# An antibody Fv against a mycobacterial S4 domain protein

The starting design is an antibody Fv that sits across helices and loops of its target, an RNA-binding S4 domain-containing protein from Mycobacteriales. All structures and binding outcomes here are predictions, with no experiment behind them.

Target sequence: MVDVVIRDEMIRLGQFVKLAGAVESGAMAKEAIAEGLVEVNGEVCCQRGRQLHVGDVVAVDGQFSVSGKKEVFRVSH

Starting design: VH: QVQLVQSGAEVKKPGESVKVSCKASGYTLEYFPFHWVRQAPGQGLEWMGWIRTGEGRPQYNEKFKGRVTITADKSTSTAYMELSSLRSEDTAVYYCARLTKKRNYWGQGTTVTVSS VL: DIQMTQSPSSLSASVGDRVTITCKASQNLFNSLAWYQQKPGKAPKLLISSTSRLQSGVPSRFSGSGSGTDFTLTISSLQPEDFATYFCQQLYDYPYTFGQGTKVEIK

Predicted structure:
Amino acid sequence: MVDVVIRDEMIRLGQFVKLAGAVESGAMAKEAIAEGLVEVNGEVCCQRGRQLHVGDVVAVDGQFSVSGKKEVFRVSH
Amino acid sequence: QVQLVQSGAEVKKPGESVKVSCKASGYTLEYFPFHWVRQAPGQGLEWMGWIRTGEGRPQYNEKFKGRVTITADKSTSTAYMELSSLRSEDTAVYYCARLTKKRNYWGQGTTVTVSS
Amino acid sequence: DIQMTQSPSSLSASVGDRVTITCKASQNLFNSLAWYQQKPGKAPKLLISSTSRLQSGVPSRFSGSGSGTDFTLTISSLQPEDFATYFCQQLYDYPYTFGQGTKVEIK
């Protein structure tokens, strides 16, 4: 699990996936989320605008990670 | 809706190569990798490799030891799998797939028969 | 590579029977496990993703459970259209290996 520091008190899922470096672009983040390859707190979330707060956990499918392995990120302040 | 349409059946001799195409149509899954999976007659499914999103980087199952080459053409939304130095045990149905946790998209399969 | 061991390799069952198919992984999959149904001459059909997430249009008699390395597909009351081969696939790390399959036949 990798901690990812955010500037504000909240970040939207699409922004966070890009910020974490899990994908190369916002367009990739949008497609990954729409197709169910991103989880929030262990559950698939297809809503790019989902609000995240400190302590929320985001997982990205290995198809989009550099390693080819499922990767997990935690929202930090 | 996404469809994956593969090229037609092939009959080959040992030592030859085969190249199978897989064209995605419908709405764009521009960044999703193309997976290649094969199934020998009466056998299970075997993951061969994929070509990943973005920079078009392939990764392969080590079982194929450099005999497989996977490429993609983004402008036509088409992936290709080439298998060289064919053997009789390469006789199989070859599938392309795009895998999401919401649903999977599979091509219709391409039968490759390798016989002497 | 992650090894996927599926059991049984085949079974015979009657309509209405409860059918259980298991899949064991050589390492923790962190729930990244899918179940497929395949009929002769057809591509696999996704039934369940992420261990237990039933796919749209799949009958509720199908369910998935398990965690870590041990996973189960259950058909609560077998129907005539359920005679097929079933596969698990791990989606945690490439190569994305499959179980060897379980053929479900009519008794």
């Amino acid at each position: 699990m990798v901690d990812v520091v955010i500037r504000d008190e909240m970040i939207r899922l699409g922004q966070f996936v890009k910020l974490a470096g899990a994908v190369e672009s916002g367009a990739m983040a949008k497609e990954a989320i729409a197709e169910g390859l991103v989880e929030v707190n262990g559950e698939v979330c297809c809503q790019r605008g989902r609000q995240l707060h400190v302590g929320d956990v985001v997982a990205v499918d290995g198809q989009f990670s550099v390693s080819g392995k499922k990767e997990v990120f935690r929202v930090s302040h | 809706q996404v469809q994956l349409v593969q090229s037609g059946a092939e009959v080959k001799k040992p030592g030859e190569s085969v190249k199978v195409s897989c064209k995605a149509s419908g709405y764009t899954l521009e960044y999703f990798p193309f997976h290649w999976v094969r199934q020998a007659p009466g056998q299970g499914l075997e993951w061969m490799g994929w070509i990943r999103t973005g920079e078009g980087r392939p990764q392969y199952n080590e079982k194929f030891k450099g005999r497989v080459t996977i490429t993609a053409d983004k402008s036509t939304s088409t992936a290709y799998m080439e298998l060289s130095s064919l053997r009789s045990e390469d006789t199989a149905v070859y599938y392309c797939a795009r895998l999401t946790k919401k649903r999977n998209y599979w091509g219709q399969g391409t039968t490759v028969t390798v016989s002497s | 590579d992650i090894q996927m061991t599926q059991s049984p390799s085949s079974l015979s069952a009657s309509v209405g029977d409860r059918v259980t198919i298991t899949c064991k992984a050589s390492q923790n999959l962190f729930n990244s496990l899918a179940w497929y149904q395949q009929k002769p001459g057809k591509a696999p059909k996704l039934l369940i993703s992420s261990t237990s997430r039933l796919q749209s249009g799949v009958p509720s008699r199908f369910s998935g459970s398990g965690s870590g390395t041990d996973f189960t597909l259950t058909i609560s009351s077998l129907q005539p259209e359920d005679f097929a081969t079933y596969f698990c696939q791990q989606l945690y790390d490439y190569p994305y290996t499959f179980g060897q399959g379980t053929k479900v036949e009519i008794k």

Binder residues are marked HC (heavy chain) or LC (light chain), and unmarked residues belong to the target. Numbering runs sequentially along each chain.

CDR-H1 lies against target Ala27, Met28, Glu31, Glu35 and Phe64, while CDR-H2 meets the stretch from Gln63 to Gly68. CDR-H3 reaches the surface around Glu35 and Glu39, and CDR-L3 follows the loop from Gly68 to Lys70.

## CDR-L3 and the Gly68 loop

Round 1 puts isoleucine in place of LC Tyr94, which rests against target Gly68. In summary, the prediction is an improvement. Isoleucine keeps that contact, HC Gln59 gains a hydrogen bond to the Ser67 backbone, and LC Arg53 leaves Val44. A smaller, branched side chain may let the target loop settle more comfortably. This variant becomes the template, the best design so far, on which further substitutions are made.

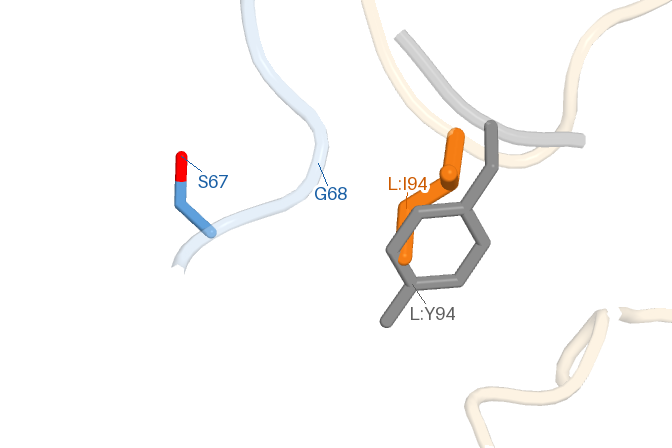
Isoleucine (orange) in place of LC Tyr94 (gray), with target Ser67 and Gly68 (blue). Only one of the repeated predictions is pictured each time, with dashes for its possible hydrogen bonds; the text goes by what most predictions agree on, which may be fewer bonds.

Round 2 puts isoleucine in place of HC Thr28, which grazes Glu31, and lysine in place of LC Tyr92, which lies along Lys69 and Lys70 and shares a backbone hydrogen bond with the latter. Set against the template, the variant's predicted binding is far inferior, and it is dropped. The isoleucine finds no stable partner, the lysine only brushes the loop, and HC Gln59 loses its Ser67 bond. Trading an aromatic ring for a positive charge beside target lysines is the likelier cause, though neither substitution is tested alone.

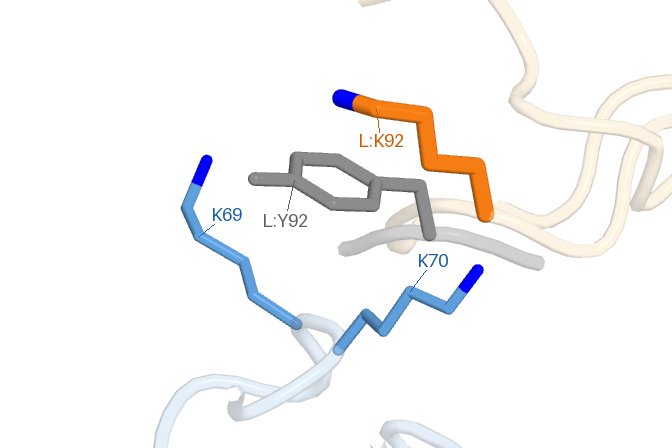
Lysine in place of LC Tyr92, with target Lys69 and Lys70.

## The heavy chain around Glu35 and Gln63

Round 3 puts glycine in place of HC Arg103, which forms a salt bridge with Glu35. In the model the change seems to do little, and the template stays. The bridge disappears and LC Arg53 returns to Val44. The bridge may be dispensable because other binder residues also hold Glu35.

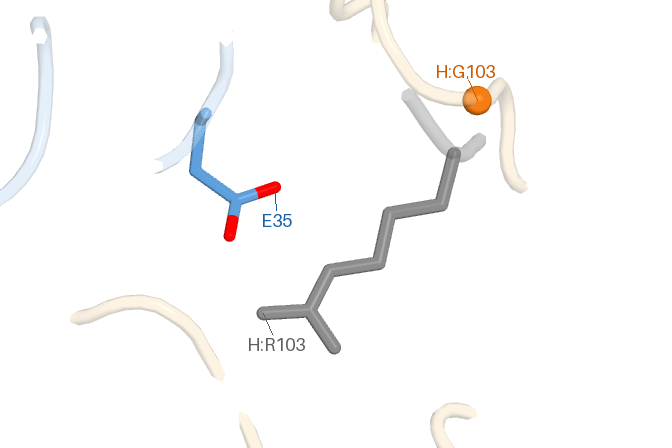
Glycine in place of HC Arg103, with target Glu35.

Round 4 puts leucine in place of HC Arg52, which hydrogen-bonds to the backbone of Gly62, Gln63 and Ser65. The prediction places this variant below the template, so arginine stays. Leucine hardly reaches Gln63, HC Tyr31 leaves Phe64 and HC Gln59 leaves Ser67, although HC Lys102 gains a backbone bond to Glu35. This stretch probably needs a long hydrogen-bond donor for its carbonyls, a role that leucine's side chain cannot fill.

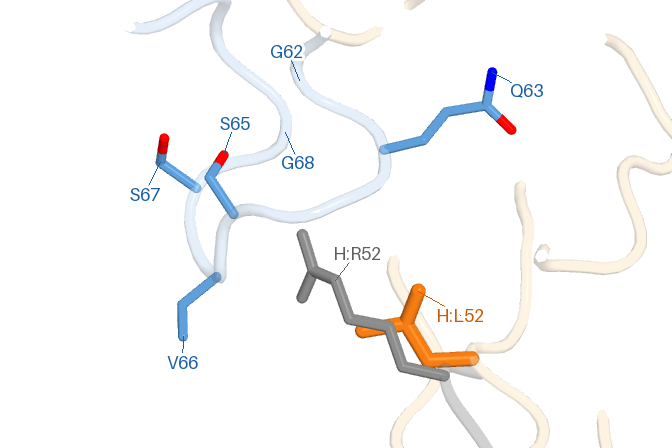
Leucine in place of HC Arg52, with target Gly62, Gln63 and Ser65 to Gly68.

Round 5 puts glycine in place of HC Phe32, which contacts Glu31, Glu35, Leu37 and Phe64, and glutamate in place of HC Pro33, which rests on Gln63. Computed binding is far weaker, and the pair is discarded. The variant cannot be placed reliably on the target, so its contacts are unknown. Lost hydrophobic bulk, a floppier loop and a negative charge near an acidic surface could all contribute.

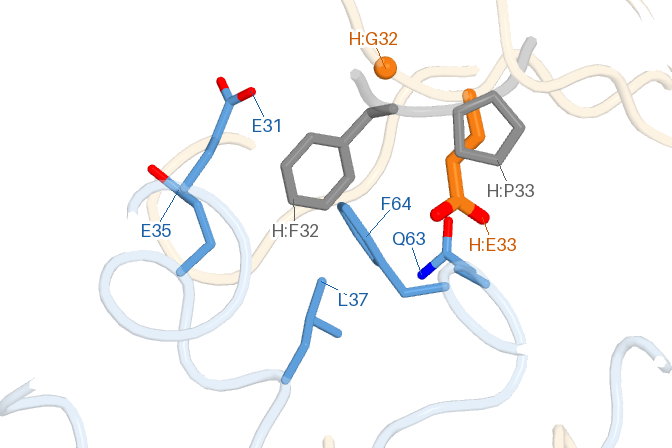
Glycine and glutamate in place of HC Phe32 and HC Pro33, laid onto the template's pose, with target Glu31, Glu35, Leu37, Gln63 and Phe64.

## The light chain beside Gly68

Round 6 puts leucine in place of LC Tyr96, which hydrogen-bonds to the Gly68 backbone. The prediction amounts to a neutral change, and the template stays. Leucine makes no lasting contact, HC His35 stops packing against Gln63, and HC Trp50 picks up Gly62. The lost bond may be worth little, or the new packing may offset it.

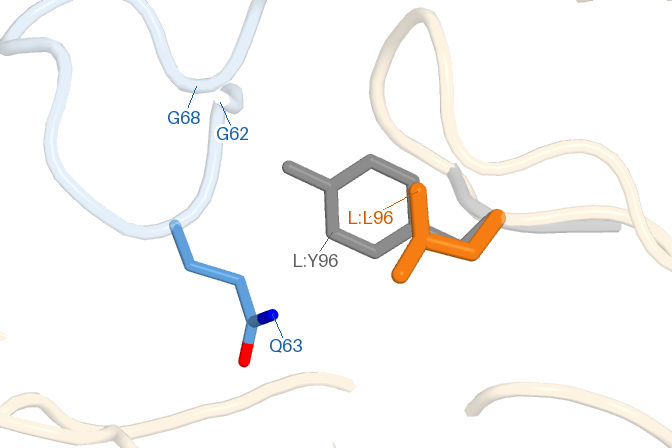
Leucine in place of LC Tyr96, with target Gly62, Gln63 and Gly68.

Round 7 puts valine in place of LC Ile94, which touches Gly68. Compared with the template, predicted binding is about the same, so isoleucine stays. Valine still meets Gly68, and HC Lys102 gains a backbone bond to Glu35, while HC Arg52 loses its Gly62 bond and HC His35 its packing against Gln63. Either branched aliphatic residue appears to suit this site.

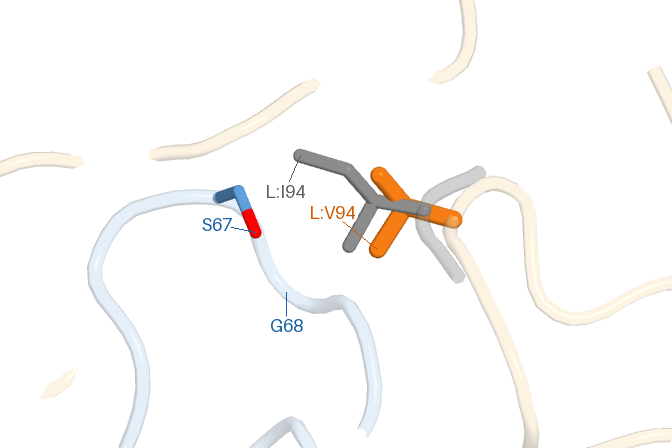
Valine in place of LC Ile94, with target Ser67 and Gly68.

## CDR-H1 and the Glu31 helix

Round 8 puts isoleucine in place of HC Phe32, whose ring lies among Glu31, Glu35, Leu37 and Phe64. The change seems to help predicted binding, and it enters the template. Isoleucine packs against only Glu31 and Phe64, but its backbone hydrogen-bonds to Glu31. HC Lys102 gains a backbone bond to Glu35 and LC Arg53 meets Val44, while HC Arg52 releases Gly62, HC Gln59 releases Ser67 and HC Lys101 leaves Leu37. A compact hydrophobic residue may seat the binder's backbone better against the helix.

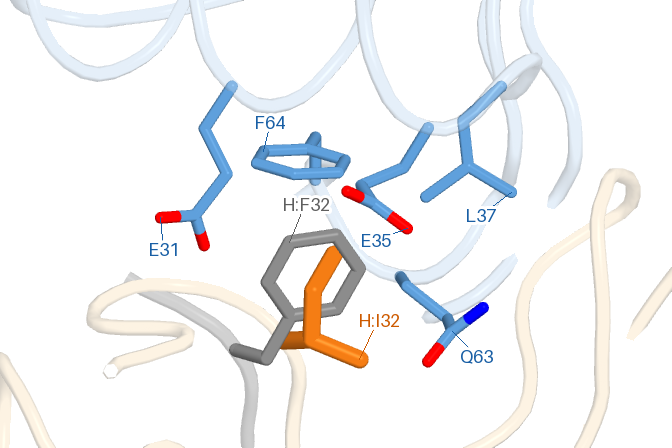
Isoleucine in place of HC Phe32, with target Glu31, Glu35, Leu37, Gln63 and Phe64.

## Around Lys69 and Lys70

Round 9 puts serine in place of LC Asp93, which leans on Lys69. Modelling places the variant level with the template, which is retained. Serine keeps the contact, LC Ile94 gains a backbone bond to Gly68, and HC Tyr31 slips off Phe64. The aspartate makes no salt bridge here, which may explain why its charge is expendable.

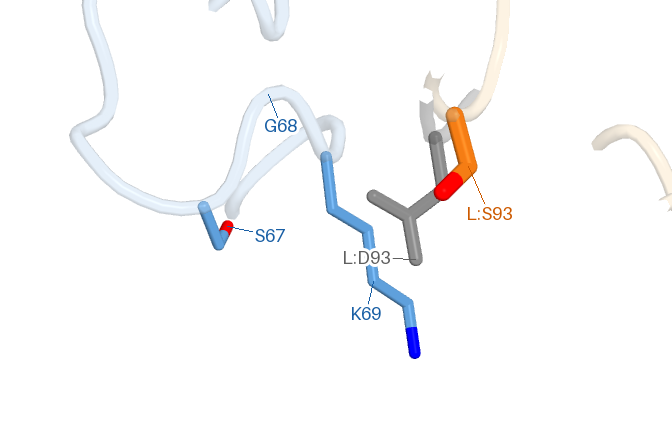
Serine in place of LC Asp93, with target Ser67, Gly68 and Lys69.

Round 10 puts serine in place of HC Lys101 and leucine in place of LC Phe30. The lysine shares a backbone bond with Glu35, touches Gly36, forms a salt bridge with Glu39 and lies near Lys70, to which the phenylalanine's backbone bonds. Computed binding is tighter, and both substitutions join the template. Serine keeps the Glu35 and Gly36 contacts, leucine keeps the Lys70 bond and adds packing there, and LC Asn31 gains a bond to the Gly42 backbone. Relief of repulsion from Lys70 may outweigh the lost salt bridge, but the light chain's new contacts could matter as much.

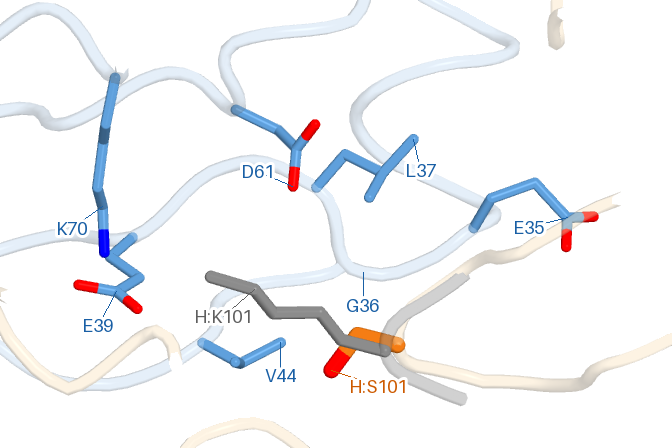
Serine in place of HC Lys101, with target residues including Glu35, Gly36, Glu39 and Lys70.

## The helix face and its margins

Round 11 puts isoleucine in place of HC Tyr31 and lysine in place of HC Ile32. Both old residues touch Glu31 and Phe64 and bond to Glu31 through their backbones, and the tyrosine also covers Ala27 and Met28. The predicted result is a setback, and neither is kept. The new isoleucine holds only Ala27 and Met28, the lysine skims Glu31, and HC Leu29 and HC Glu30 let go of the helix. New packing elsewhere, against Met28, Gln63 and Phe64, apparently cannot make up for the loosened grip on Glu31.

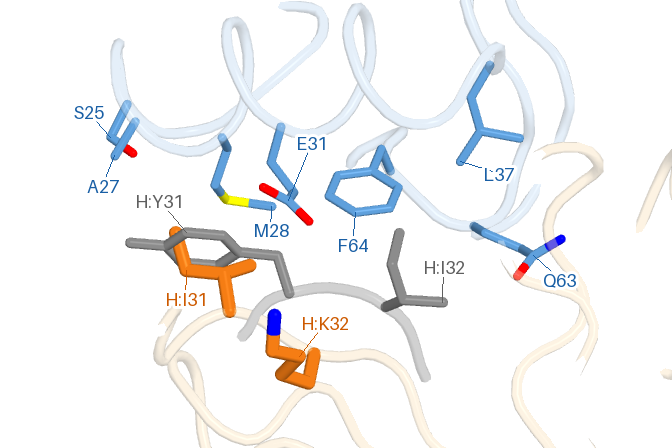
Isoleucine and lysine in place of HC Tyr31 and HC Ile32, with target residues including Ala27, Met28, Glu31 and Phe64.

Round 12 puts lysine in place of HC Arg57, which has no consistent partner on the target. Set against the template, the variant is essentially indistinguishable in predicted binding, and arginine stays. Lysine finds no partner either, as is plausible for a conservative swap at the margin.

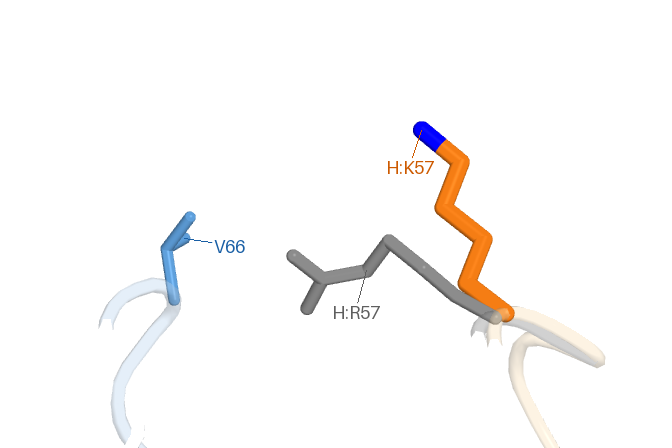
Lysine in place of HC Arg57, with target Val66.

Round 13 puts leucine in place of both HC Thr53, which makes no lasting contact, and LC Tyr96, which bonds to the Gly68 backbone. The pair seems to do little to predicted binding and is not carried forward. Neither leucine engages the target, and HC Trp50 again picks up Gly62. As in round 6, the tyrosine's bond looks replaceable.

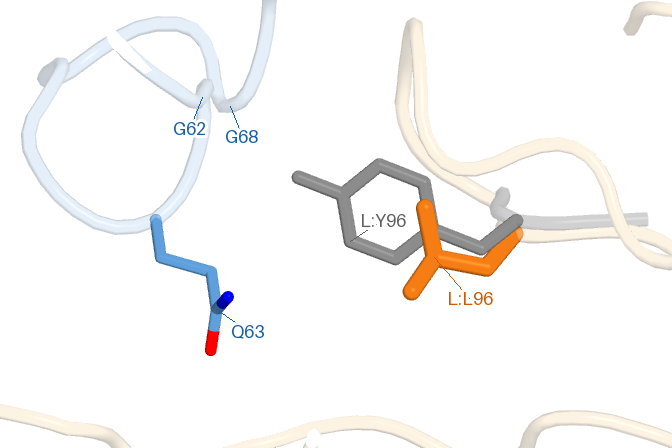
Leucine in place of LC Tyr96, with target Gly62, Gln63 and Gly68.

Round 14 puts lysine in place of HC Ile32, which holds Glu31 and Phe64, and tyrosine in place of HC Lys102, which packs against Glu35 and shares a backbone bond with it. The prediction ranks the pair below the template, which stays. The new lysine forms a salt bridge with Glu35, the tyrosine rests on that residue, and HC Ser101 bonds to the Gly36 backbone. However, HC positions 30 and 32 lose their hydrogen bonds to Glu31, and HC positions 100 to 102 lose theirs to Glu35. A salt bridge seems a poor exchange for that network. Lysine at HC 32 is a suspect here and in round 11, but is never tested alone.

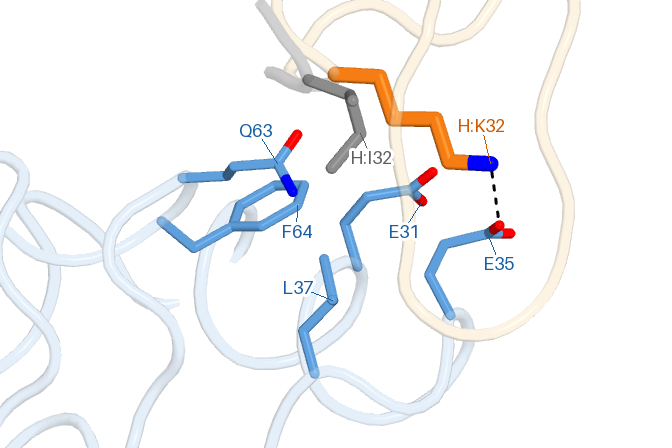
Lysine in place of HC Ile32, with target Glu31, Glu35, Leu37, Gln63 and Phe64.

Round 15 puts leucine in place of HC Tyr31, which spans Ala27, Met28, Glu31 and Phe64, and tyrosine in place of HC Arg103, the salt-bridge partner of Glu35. Computed binding is weaker, and both are dropped. Leucine keeps the helix contacts but misses Phe64, and the new tyrosine only grazes Glu35. HC Ile32 loses its Glu31 bond and LC Asn31 its Gly42 bond. Since round 3 tolerates losing the arginine, the missing ring at HC 31 is the likelier cause, though a tyrosine at HC 103 may carry its own cost.

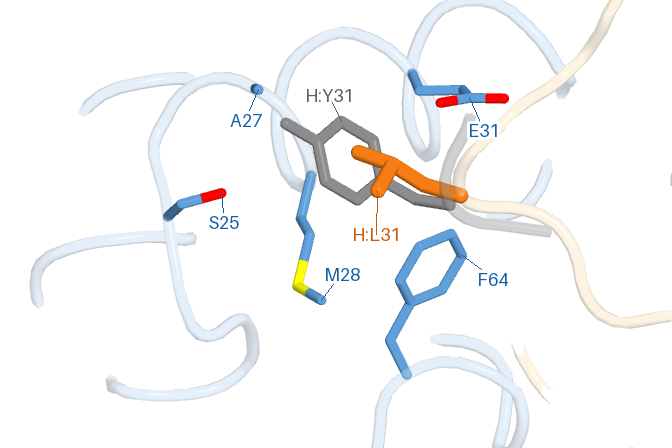
Leucine in place of HC Tyr31, with target Ser25, Ala27, Met28, Glu31 and Phe64.

## CDR-L1 and CDR-H1

Round 16 puts isoleucine in place of LC Leu29, which has no stable hold on the target. Overall, the predicted change is neutral, and leucine stays. Isoleucine also stays clear, while LC Asn31 gains hydrogen bonds to Glu39 and Lys70 and LC Leu30 loses its bond to Lys70. These shifts may roughly cancel.

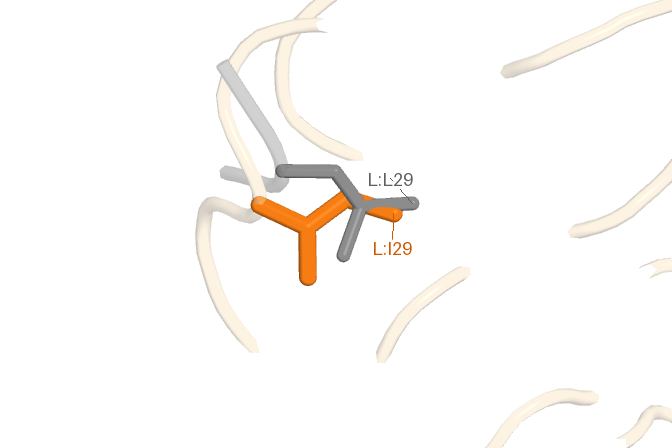
Isoleucine in place of LC Leu29, with no target residue near enough to draw.

Round 17 puts valine in place of HC Leu29, which lies against Glu31 and Glu35, and tyrosine in place of HC Pro33, which touches Gln63. Against the template, predicted binding is inferior, and the pair is set aside. Valine falls out of contact. Tyrosine reaches Phe64, and HC His35, HC Arg52 and HC Gln59 gain contacts nearby, but HC positions 30 to 32 all lose their backbone bonds to Glu31. Either the shorter side chain or the replacement of a rigid proline could unseat CDR-H1.

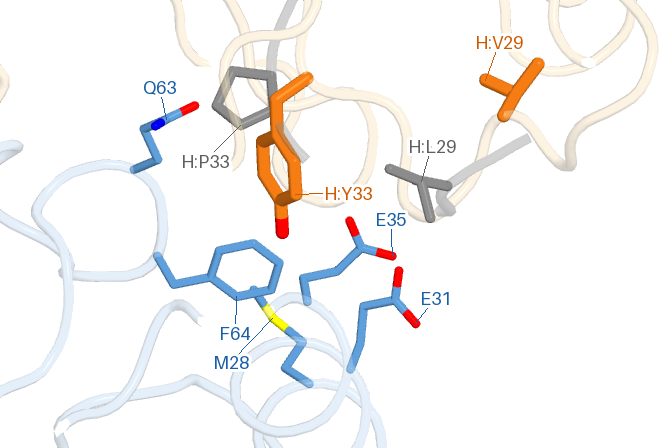
Tyrosine and valine in place of HC Pro33 and HC Leu29, with target Met28, Glu31, Glu35, Gln63 and Phe64.

Round 18 puts lysine in place of LC Asn31, which hydrogen-bonds to the Gly42 backbone. The change seems to make little difference to predicted binding, and asparagine stays. Lysine keeps the bond and adds a salt bridge to Glu43, while HC Ser101 bonds to the Gly36 backbone. The cost of stripping water from the charges may cancel their attraction.

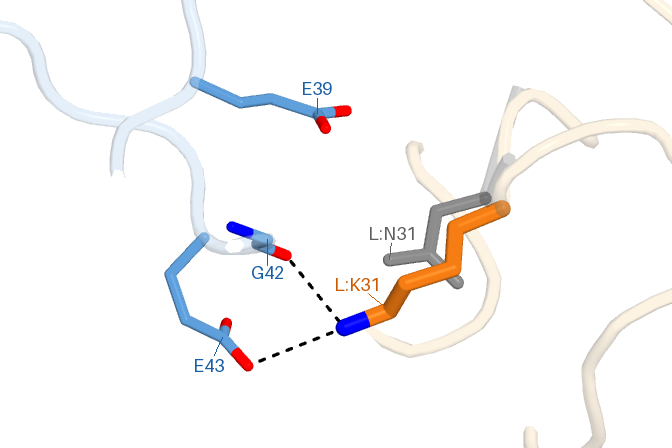
Lysine in place of LC Asn31, with target Glu39, Gly42 and Glu43.

## The whole interface

The best design is the template from round 10, carrying HC Ile32, HC Ser101, LC Leu30 and LC Ile94. Its interface is modelled with confidence, and its predicted binding is far better than that of the starting design.

Final design: VH: QVQLVQSGAEVKKPGESVKVSCKASGYTLEYIPFHWVRQAPGQGLEWMGWIRTGEGRPQYNEKFKGRVTITADKSTSTAYMELSSLRSEDTAVYYCARLTSKRNYWGQGTTVTVSS VL: DIQMTQSPSSLSASVGDRVTITCKASQNLLNSLAWYQQKPGKAPKLLISSTSRLQSGVPSRFSGSGSGTDFTLTISSLQPEDFATYFCQQLYDIPYTFGQGTKVEIK

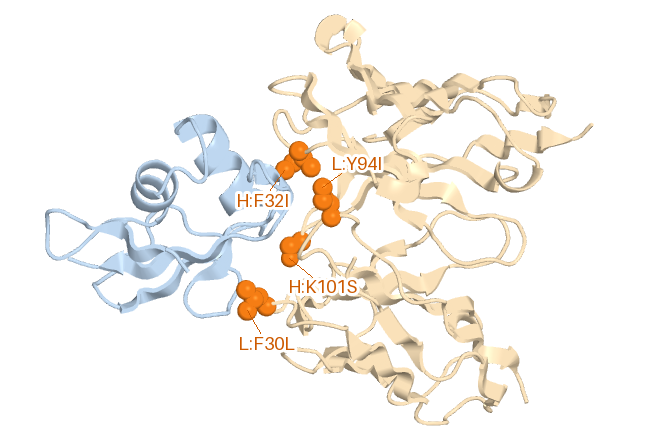
The final complex, with the target pale blue, the binder pale orange and side chains that differ from the start as orange spheres.

The predictions favor a binder whose backbone lies against the target's acidic helix, with HC 30 to 32 bonding to Glu31 and HC 101 and 102 to Glu35. The favored CDR-H1 has leucine at HC 29, an aromatic ring at HC 31, a compact hydrophobic residue at HC 32 and proline at HC 33, although only HC 32 is tested singly. HC 52 appears to need a long donor such as arginine for the backbone around Gln63 and Ser65.

Along the Gly68 to Lys70 loop, they favor a branched aliphatic residue at LC 94 and, on the evidence of paired substitutions, tyrosine at LC 92 and a small neutral residue at HC 101 together with leucine at LC 30. They argue against positive charge beside Lys69 and Lys70, glycine or charged residues at HC 32 and 33, and anything that pulls CDR-H1 off Glu31. Salt bridges from HC 103 or LC 31 make little predicted difference, so hydrophobic fit and backbone hydrogen bonding deserve attention first.